The chemical problem at this site is how to cover an exposed hydrophobic patch while accommodating the charges around it. The target, an antibiotic biosynthesis monooxygenase from Sporichthya, presents a mostly helical surface of leucine, valine, proline and alanine, flanked by lysine, aspartate and glutamate.

Target sequence: MAVTEKAELQVAEDKADEFEDVLTKAADLVLVPGGCRSLQVGRGIERPNVFLLTVSWDSVEHHNTWRETPAFAEFVGLIKEYLTGPTGMEHFGPLLDR

Starting sequence of the 80-residue minibinder: SLEDRAILYGFKDEFEALVEEALARPGVDRDSVGIFKRLFKAYFPESLKRVRAGAALTKAEAEQLSNVIRLFDRKFGKNQ

Folding the sequences together gives this model.
């Protein structure tokens, strides 16, 4: 069953423009292990220092496997020092897709 | 197997050629190229070690390496 992962990434206000560059360079790493149907990255309009990562996975198992891969380790290594708080990671099942 | 090793070295040759082509162009985003180079180096040696020891190249290993190459080409290839 497909699942949608949401992750909210918060950074310092004076690092937000720098982080945008870092995140857009790193985001393709999500696509490496396989099982990713889509990837969207957004920057907050009301909170410009908050970024949204939305990933559609073929299954929860693909998401769990992703976290164990070298691609994930590289991704974390690139972004971890920027994060000012815990990641608001959640998974959602599909209800309606138009 | 010899076929599995040939597949792996084919991936390596293909990736290195793409990196060389990308770095030859002025203005290429060298930080992003570096990310993909590190990623290939994170995946490739483990697969090669396993295959040299007699293990079969798995579908997942081949997929991961080919995805690194494909995504690199998409980002840095001629059509970008």
């Amino acid at each position: 069953m497909a699942v949608t992962e949401k992750a909210e990434l918060q950074v310092a206000e004076d690092k937000a423009d720098e982080f945008e560059d870092v995140l857009t360079k790193a985001a393709d790493l999500v696509l490496v292990p396989g099982g990713c149907r889509s990837l969207q990255v957004g920057r907050g309009i009301e909170r410009p220092n908050v970024f949204l990562l939305t990933v559609s996975w073929d299954s929860v198992e693909h998401h769990n496997t992703w976290r164990e891969t070298p691609a994930f380790a590289e991704f974390v290594g690139l972004i971890k020092e920027y994060l000012t708080g815990p990641t608001g990671m959640e998974h959602f099942g599909p209800l309606l897709d138009r | 197997s010899l076929e599995d090793r040939a597949i792996l070295y084919g991936f390596k040759d293909e990736f290195e050629a793409l990196v060389e082509e990308a770095l030859a162009r002025p203005g290429v985003d060298r930080d992003s190229v570096g990310i993909f180079k590190r990623l290939f180096k994170a995946y490739f040696p483990e697969s090669l070690k396993r295959v040299r020891a007699g293990a079969a190249l798995t579908k997942a290993e081949a997929e991961q390496l080919s995805n690194v190459i494909r995504l690199f080409d998409r980002k840095f290839g001629k059509n970008q």

Nothing here has been measured, and the structures and effects on binding are all computed predictions. Each trial mutates the best design so far, called the template, which is replaced only when a variant is predicted to do better.

## Trial 1: V68K

Binder V68, on helix 3, rests against target V32. Introduced into the binder, V68K gives a predicted affinity that is severely compromised. The variant cannot be placed reliably on the target, probably because a long, charged side chain is costly to bury against valine.

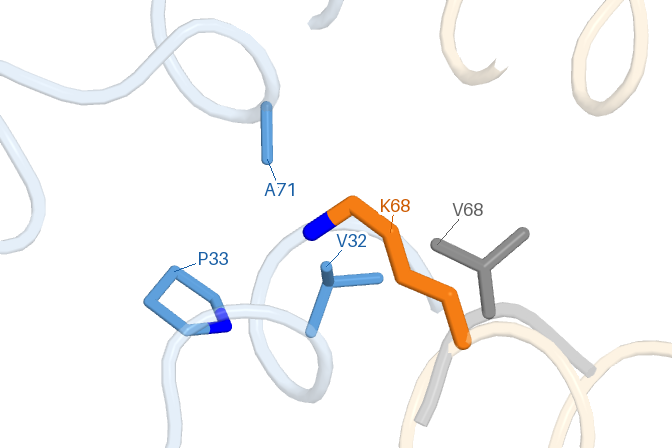
V68K laid onto the earlier design's pose, with the old side chain gray, the new one orange, and target V32, P33 and A71 blue. Only one of the repeated predictions is pictured each time, with dashes for its possible hydrogen bonds; some don't hold up in repeat predictions, and the text doesn't count them.

## Trial 2: A42R

On helix 2, binder A42 touches target P70. A42R is predicted to be binding-neutral. Arginine keeps that contact and forms a salt bridge with target E74, while binder Q64 loses its contact with target P33. The new ion pair may do little more than repay its desolvation cost.

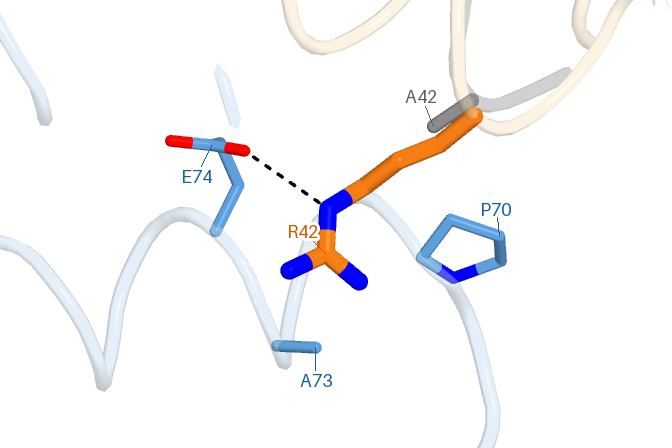
A42R beside target P70, A73 and E74.

## Trial 3: K78R

Binder K78 sits in a loop and makes no persistent contact with the target. Modelled binding strength for the K78R variant seems level with the template. Arginine also stays clear of the target and carries the same charge, so the interface presumably sees little difference.

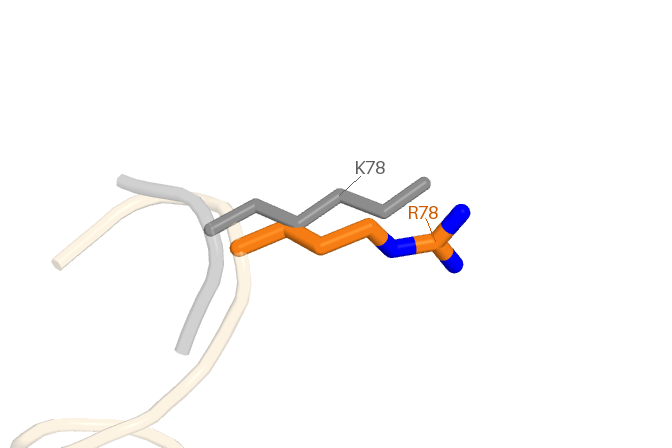
K78R, with no target residue near enough to draw.

## Trial 4: S32D

Binder S32, on helix 2, only grazes target K25. With S32D in the binder, predicted affinity is conserved. Aspartate grazes the lysine just as serine does, and despite the opposite charges no salt bridge forms.

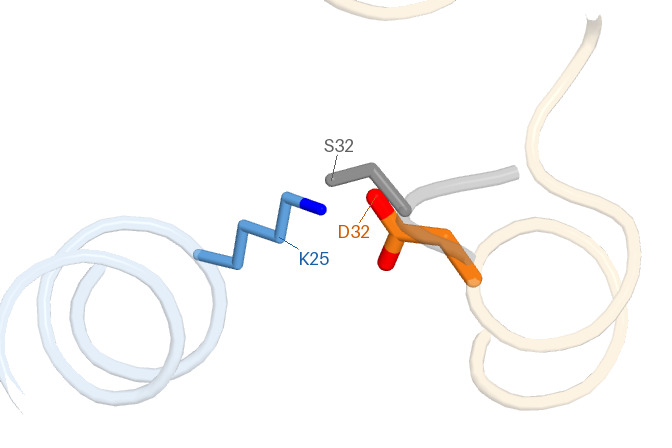
S32D near target K25.

## Trial 5: L39I

Binder L39, on helix 2, lies against target L29, V32 and A71. L39I is a predicted gain for binding and enters the template. Isoleucine retains L29 and A71 but trades V32 for target P70. Since the two side chains are hydrophobic isomers, the likely explanation is shape, with branching nearer the backbone suiting this surface.

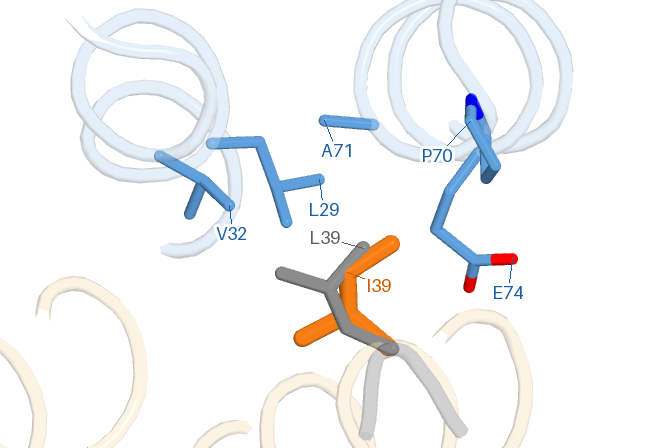
L39I among target L29, V32, P70, A71 and E74.

## Trial 6: R74K

In the new template, binder R74 on helix 3 forms a salt bridge with target D28. Computed binding strength for the R74K variant seems on a par with the template. The new lysine lets go of the target, but neighbouring binder K75 pairs with D28 and probably compensates.

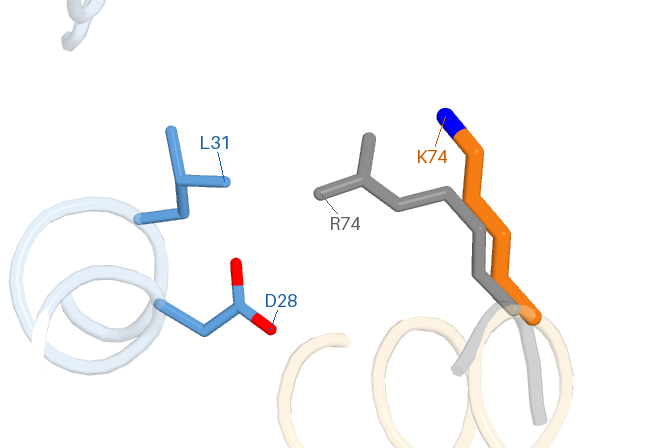
R74K with target D28 and L31.

## Trial 7: Y43L

Binder Y43, on helix 2, spans target V32 and P70. Introducing Y43L leaves the expected affinity about the same. Leucine holds only P70, while binder Q64 picks up V32 and binder K75 replaces R74 at target D28. An aromatic ring appears dispensable here, at least with a sizeable hydrophobic replacement.

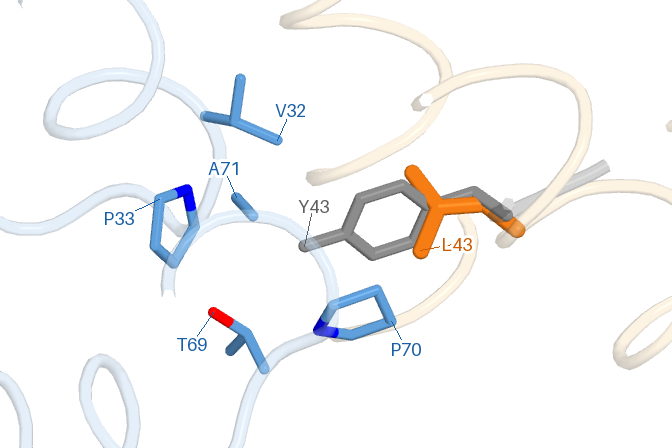
Y43L facing target V32, P33, T69, P70 and A71.

## Trial 8: N67E

Binder N67, on helix 3, sits against target V32 and hydrogen-bonds to its backbone. N67E is a large predicted loss for binding, and no dependable bound arrangement emerges. Glutamate lacks the amide's hydrogen-bond donor, so it plausibly forfeits that bond while bringing a negative charge up to backbone carbonyls.

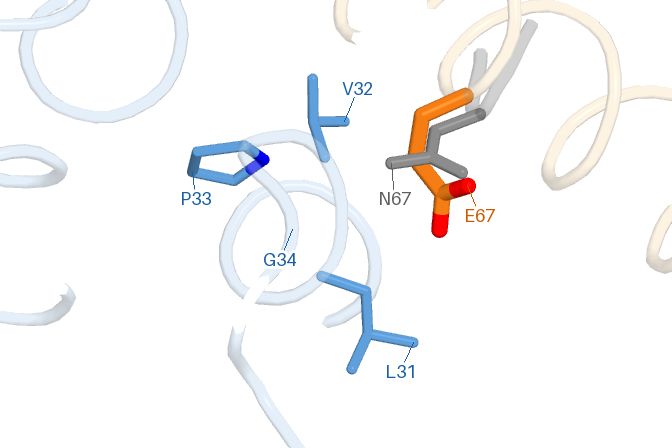
N67E alongside target L31, V32, P33 and G34.

## Trial 9: I39F+Q64N

Binder I39 meets target L29, P70 and A71, and binder Q64, on helix 3, meets target P33. Predicted binding strength for the I39F+Q64N variant seems lower than for the template.

Phenylalanine reaches target L29, A71, E74 and F75, while asparagine merely skims target V32, P33 and G34. Binder F36 gains contact with L29, but binder Y43 loses P70 and binder R74 loses its salt bridge. The larger ring may disturb the surrounding fit, although this pair does not isolate either mutation.

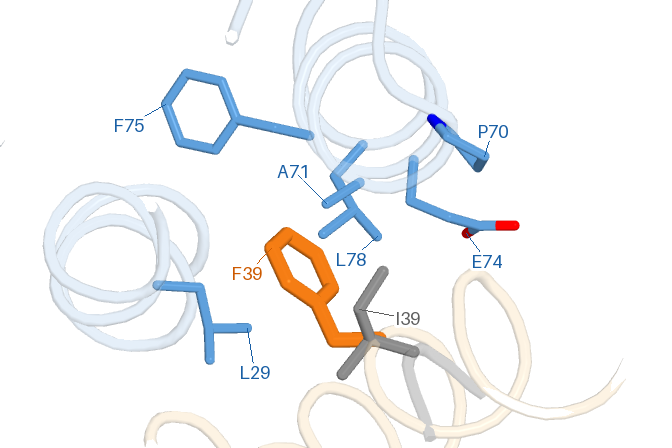
I39F amid target L29, P70, A71, E74, F75 and L78.

## Trial 10: Y43G

This mutation removes the binder side chain that covers target V32 and P70. Introduced into the binder, Y43G gives a modelled affinity that is compromised. Glycine makes no lasting contact, and target D28 switches from binder R74 to K75. Lost hydrophobic burial is the likely cost, perhaps compounded by glycine's tendency to loosen a helix.

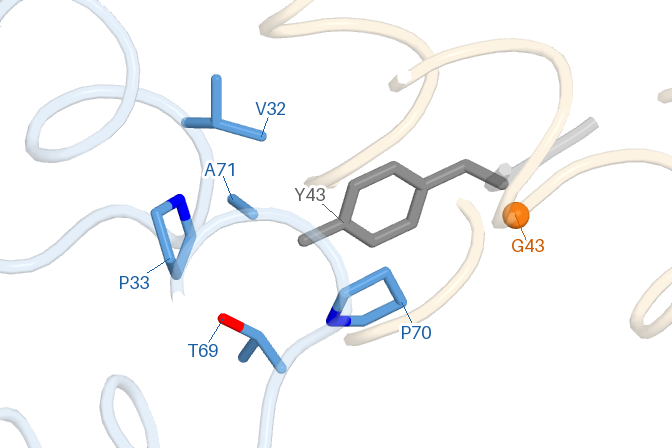
Y43G opposite target V32, P33, T69, P70 and A71.

## Trial 11: N67I

Here isoleucine replaces the binder asparagine that hydrogen-bonds to the backbone of target V32. N67I is a computed loss for binding. Isoleucine still leans on V32 but cannot make the hydrogen bond. Taken with the larger loss for glutamate, this suggests that the bond matters and that a negative charge adds a further penalty.

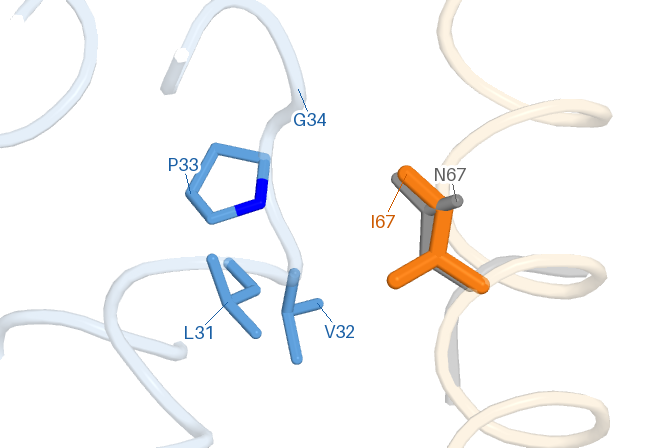
N67I next to target L31, V32, P33 and G34.

## Trial 12: Y43H

Binder Y43, lying across target V32 and P70, now becomes a smaller, more polar ring. Expected binding strength for the Y43H variant seems below that of the template. Histidine keeps only P70, and the bridge from binder R74 to target D28 disappears.

The tolerated leucine loses the same contacts, so these alone do not explain the result. Its greater hydrophobicity, or the compensating contacts in that variant, may make the difference.

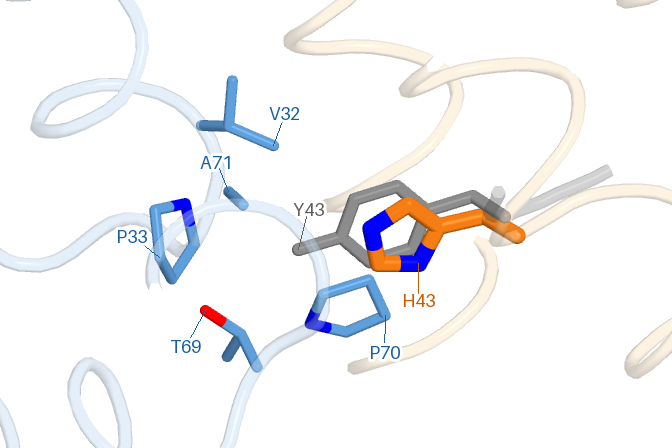
Y43H with target V32, P33, T69, P70 and A71.

## Trial 13: F36W

Binder F36, on helix 2, just brushes target D28. With F36W introduced, predicted affinity is improved, and the mutation joins L39I in the template. Tryptophan lies across target D28, L29 and V32. Binder K75 gains a salt bridge to D28, while binder D29 loses its packing against target K25. The broader indole probably buries surface that phenylalanine leaves open.

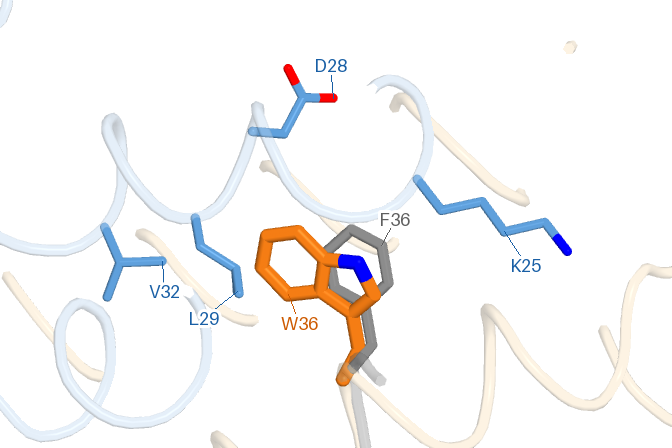
F36W against target K25, D28, L29 and V32.

## Trial 14: I35V

Binder I35, on helix 2, contacts target L29 and L78. I35V is binding-neutral in the prediction, so isoleucine stays. Valine touches target E74 and L78, and binder I39 settles against target A71. Such local repacking may absorb the loss of a methyl group.

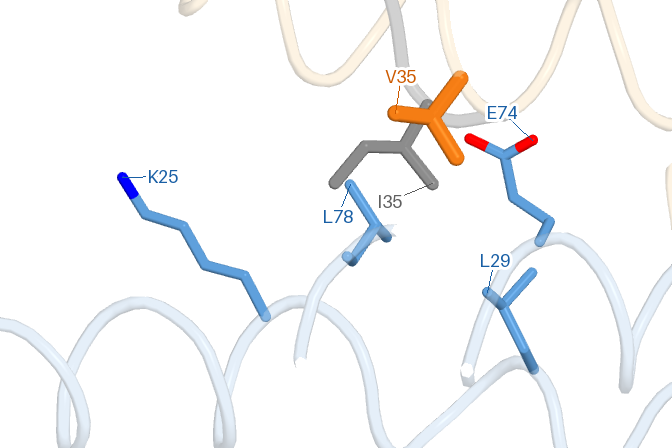
I35V near target K25, L29, E74 and L78.

## Trial 15: V68A

This mutation trims the binder valine that sits against target V32. Modelled binding strength for the V68A variant seems lower than for the template. Alanine no longer holds on to the target, although binder I39 gains contact with target A71. Together with the lysine result, this points to a need for nonpolar bulk that can reach V32.

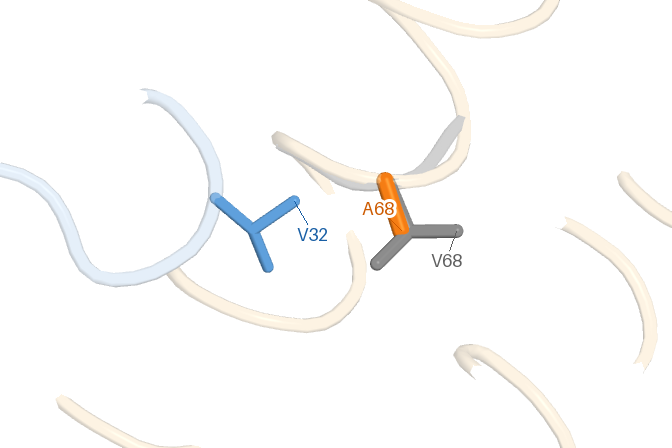
V68A facing target V32.

## Trial 16: S32E+Q64N

Binder S32 scarcely reaches target K25, and binder Q64 rests on target P33. Introduced together, S32E+Q64N give a predicted affinity that is improved, and both enter the template.

Glutamate now lies against K25, though without a salt bridge, and asparagine only skims target V32 and P33. Glutamate's extra reach would fit with the neutral result for the shorter aspartate. However, neither mutation is tested alone, so the credit belongs to the pair.

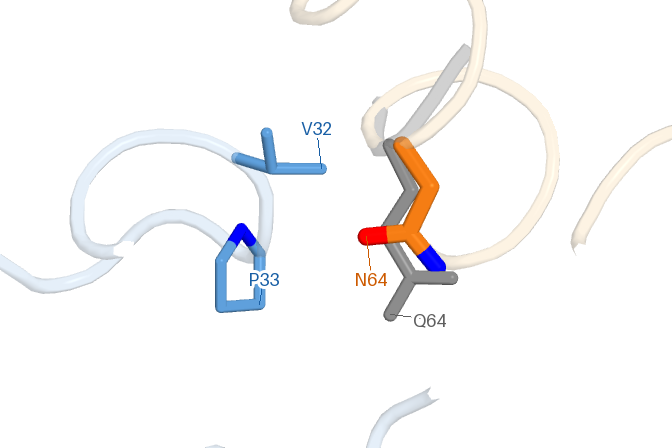
Q64N beside target V32 and P33.

## Trial 17: A24K+E46Q

Neither binder A24, on helix 1, nor binder E46, on helix 2, has a sustained contact with the target. A24K+E46Q is computed to be binding-neutral and is not kept. Both new residues remain off the interface, and the shift toward positive charge has no evident net effect.

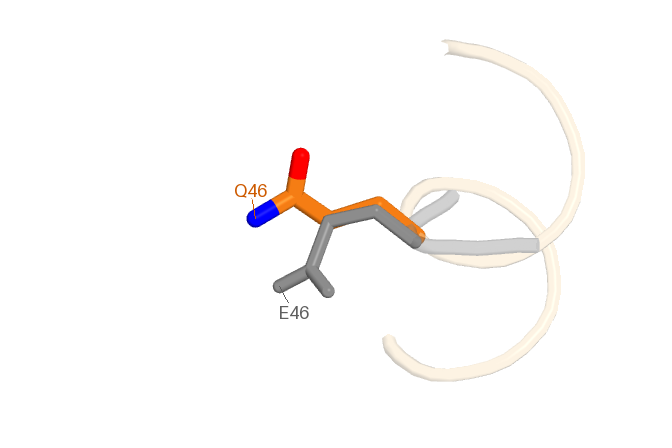
E46Q, with no target residue close enough to show.

## The resulting design

The best design carries S32E+F36W+L39I+Q64N. It is predicted to bind far better than the starting design, and its interface is modelled with confidence.

Final sequence: SLEDRAILYGFKDEFEALVEEALARPGVDRDEVGIWKRIFKAYFPESLKRVRAGAALTKAEAENLSNVIRLFDRKFGKNQ

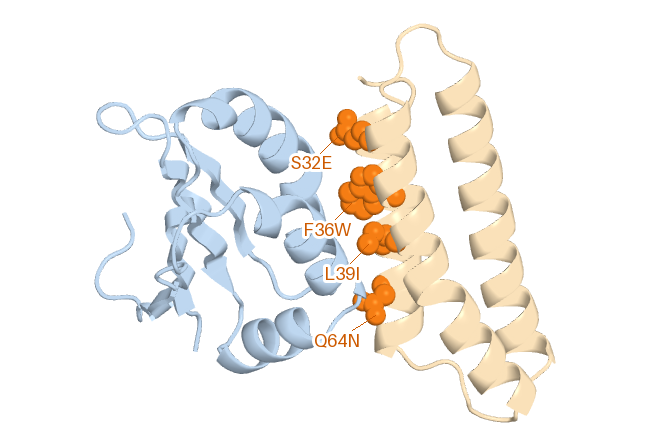
The whole final complex, with the target pale blue, the binder pale orange, and the side chains that differ from the start as orange spheres.

## What this target wants

The predictions favor a closely fitted hydrophobic face over target L29 and V32, built from binder helices 2 and 3. On helix 2, that means tryptophan over phenylalanine at 36 and isoleucine over leucine at 39, with either isoleucine or valine at 35 to meet target L78. Binder position 43 does best with a substantial, largely nonpolar side chain, tyrosine or leucine. In the final design, its tyrosine also hydrogen-bonds to the backbone of target A71.

On helix 3, the favored residues are asparagine at 67, for its hydrogen bond to the backbone of target V32, and valine at 68, for nonpolar contact with the same residue. Binder L71 covers target L31 and V32, though its contribution is untested.

Around this core, binder D29, R38 and K75 pair with target K25, E74 and D28, respectively. Binder E32 and N64 are favored as a pair, whereas adding or exchanging a peripheral salt bridge, or altering residues off the interface, changes little.

The predictions argue most strongly against charge beside target V32, as with glutamate at binder 67 or lysine at 68. They also disfavor giving up the hydrogen bond at 67, shrinking 68 to alanine, placing glycine or histidine at 43, and combining phenylalanine at 39 with asparagine at 64.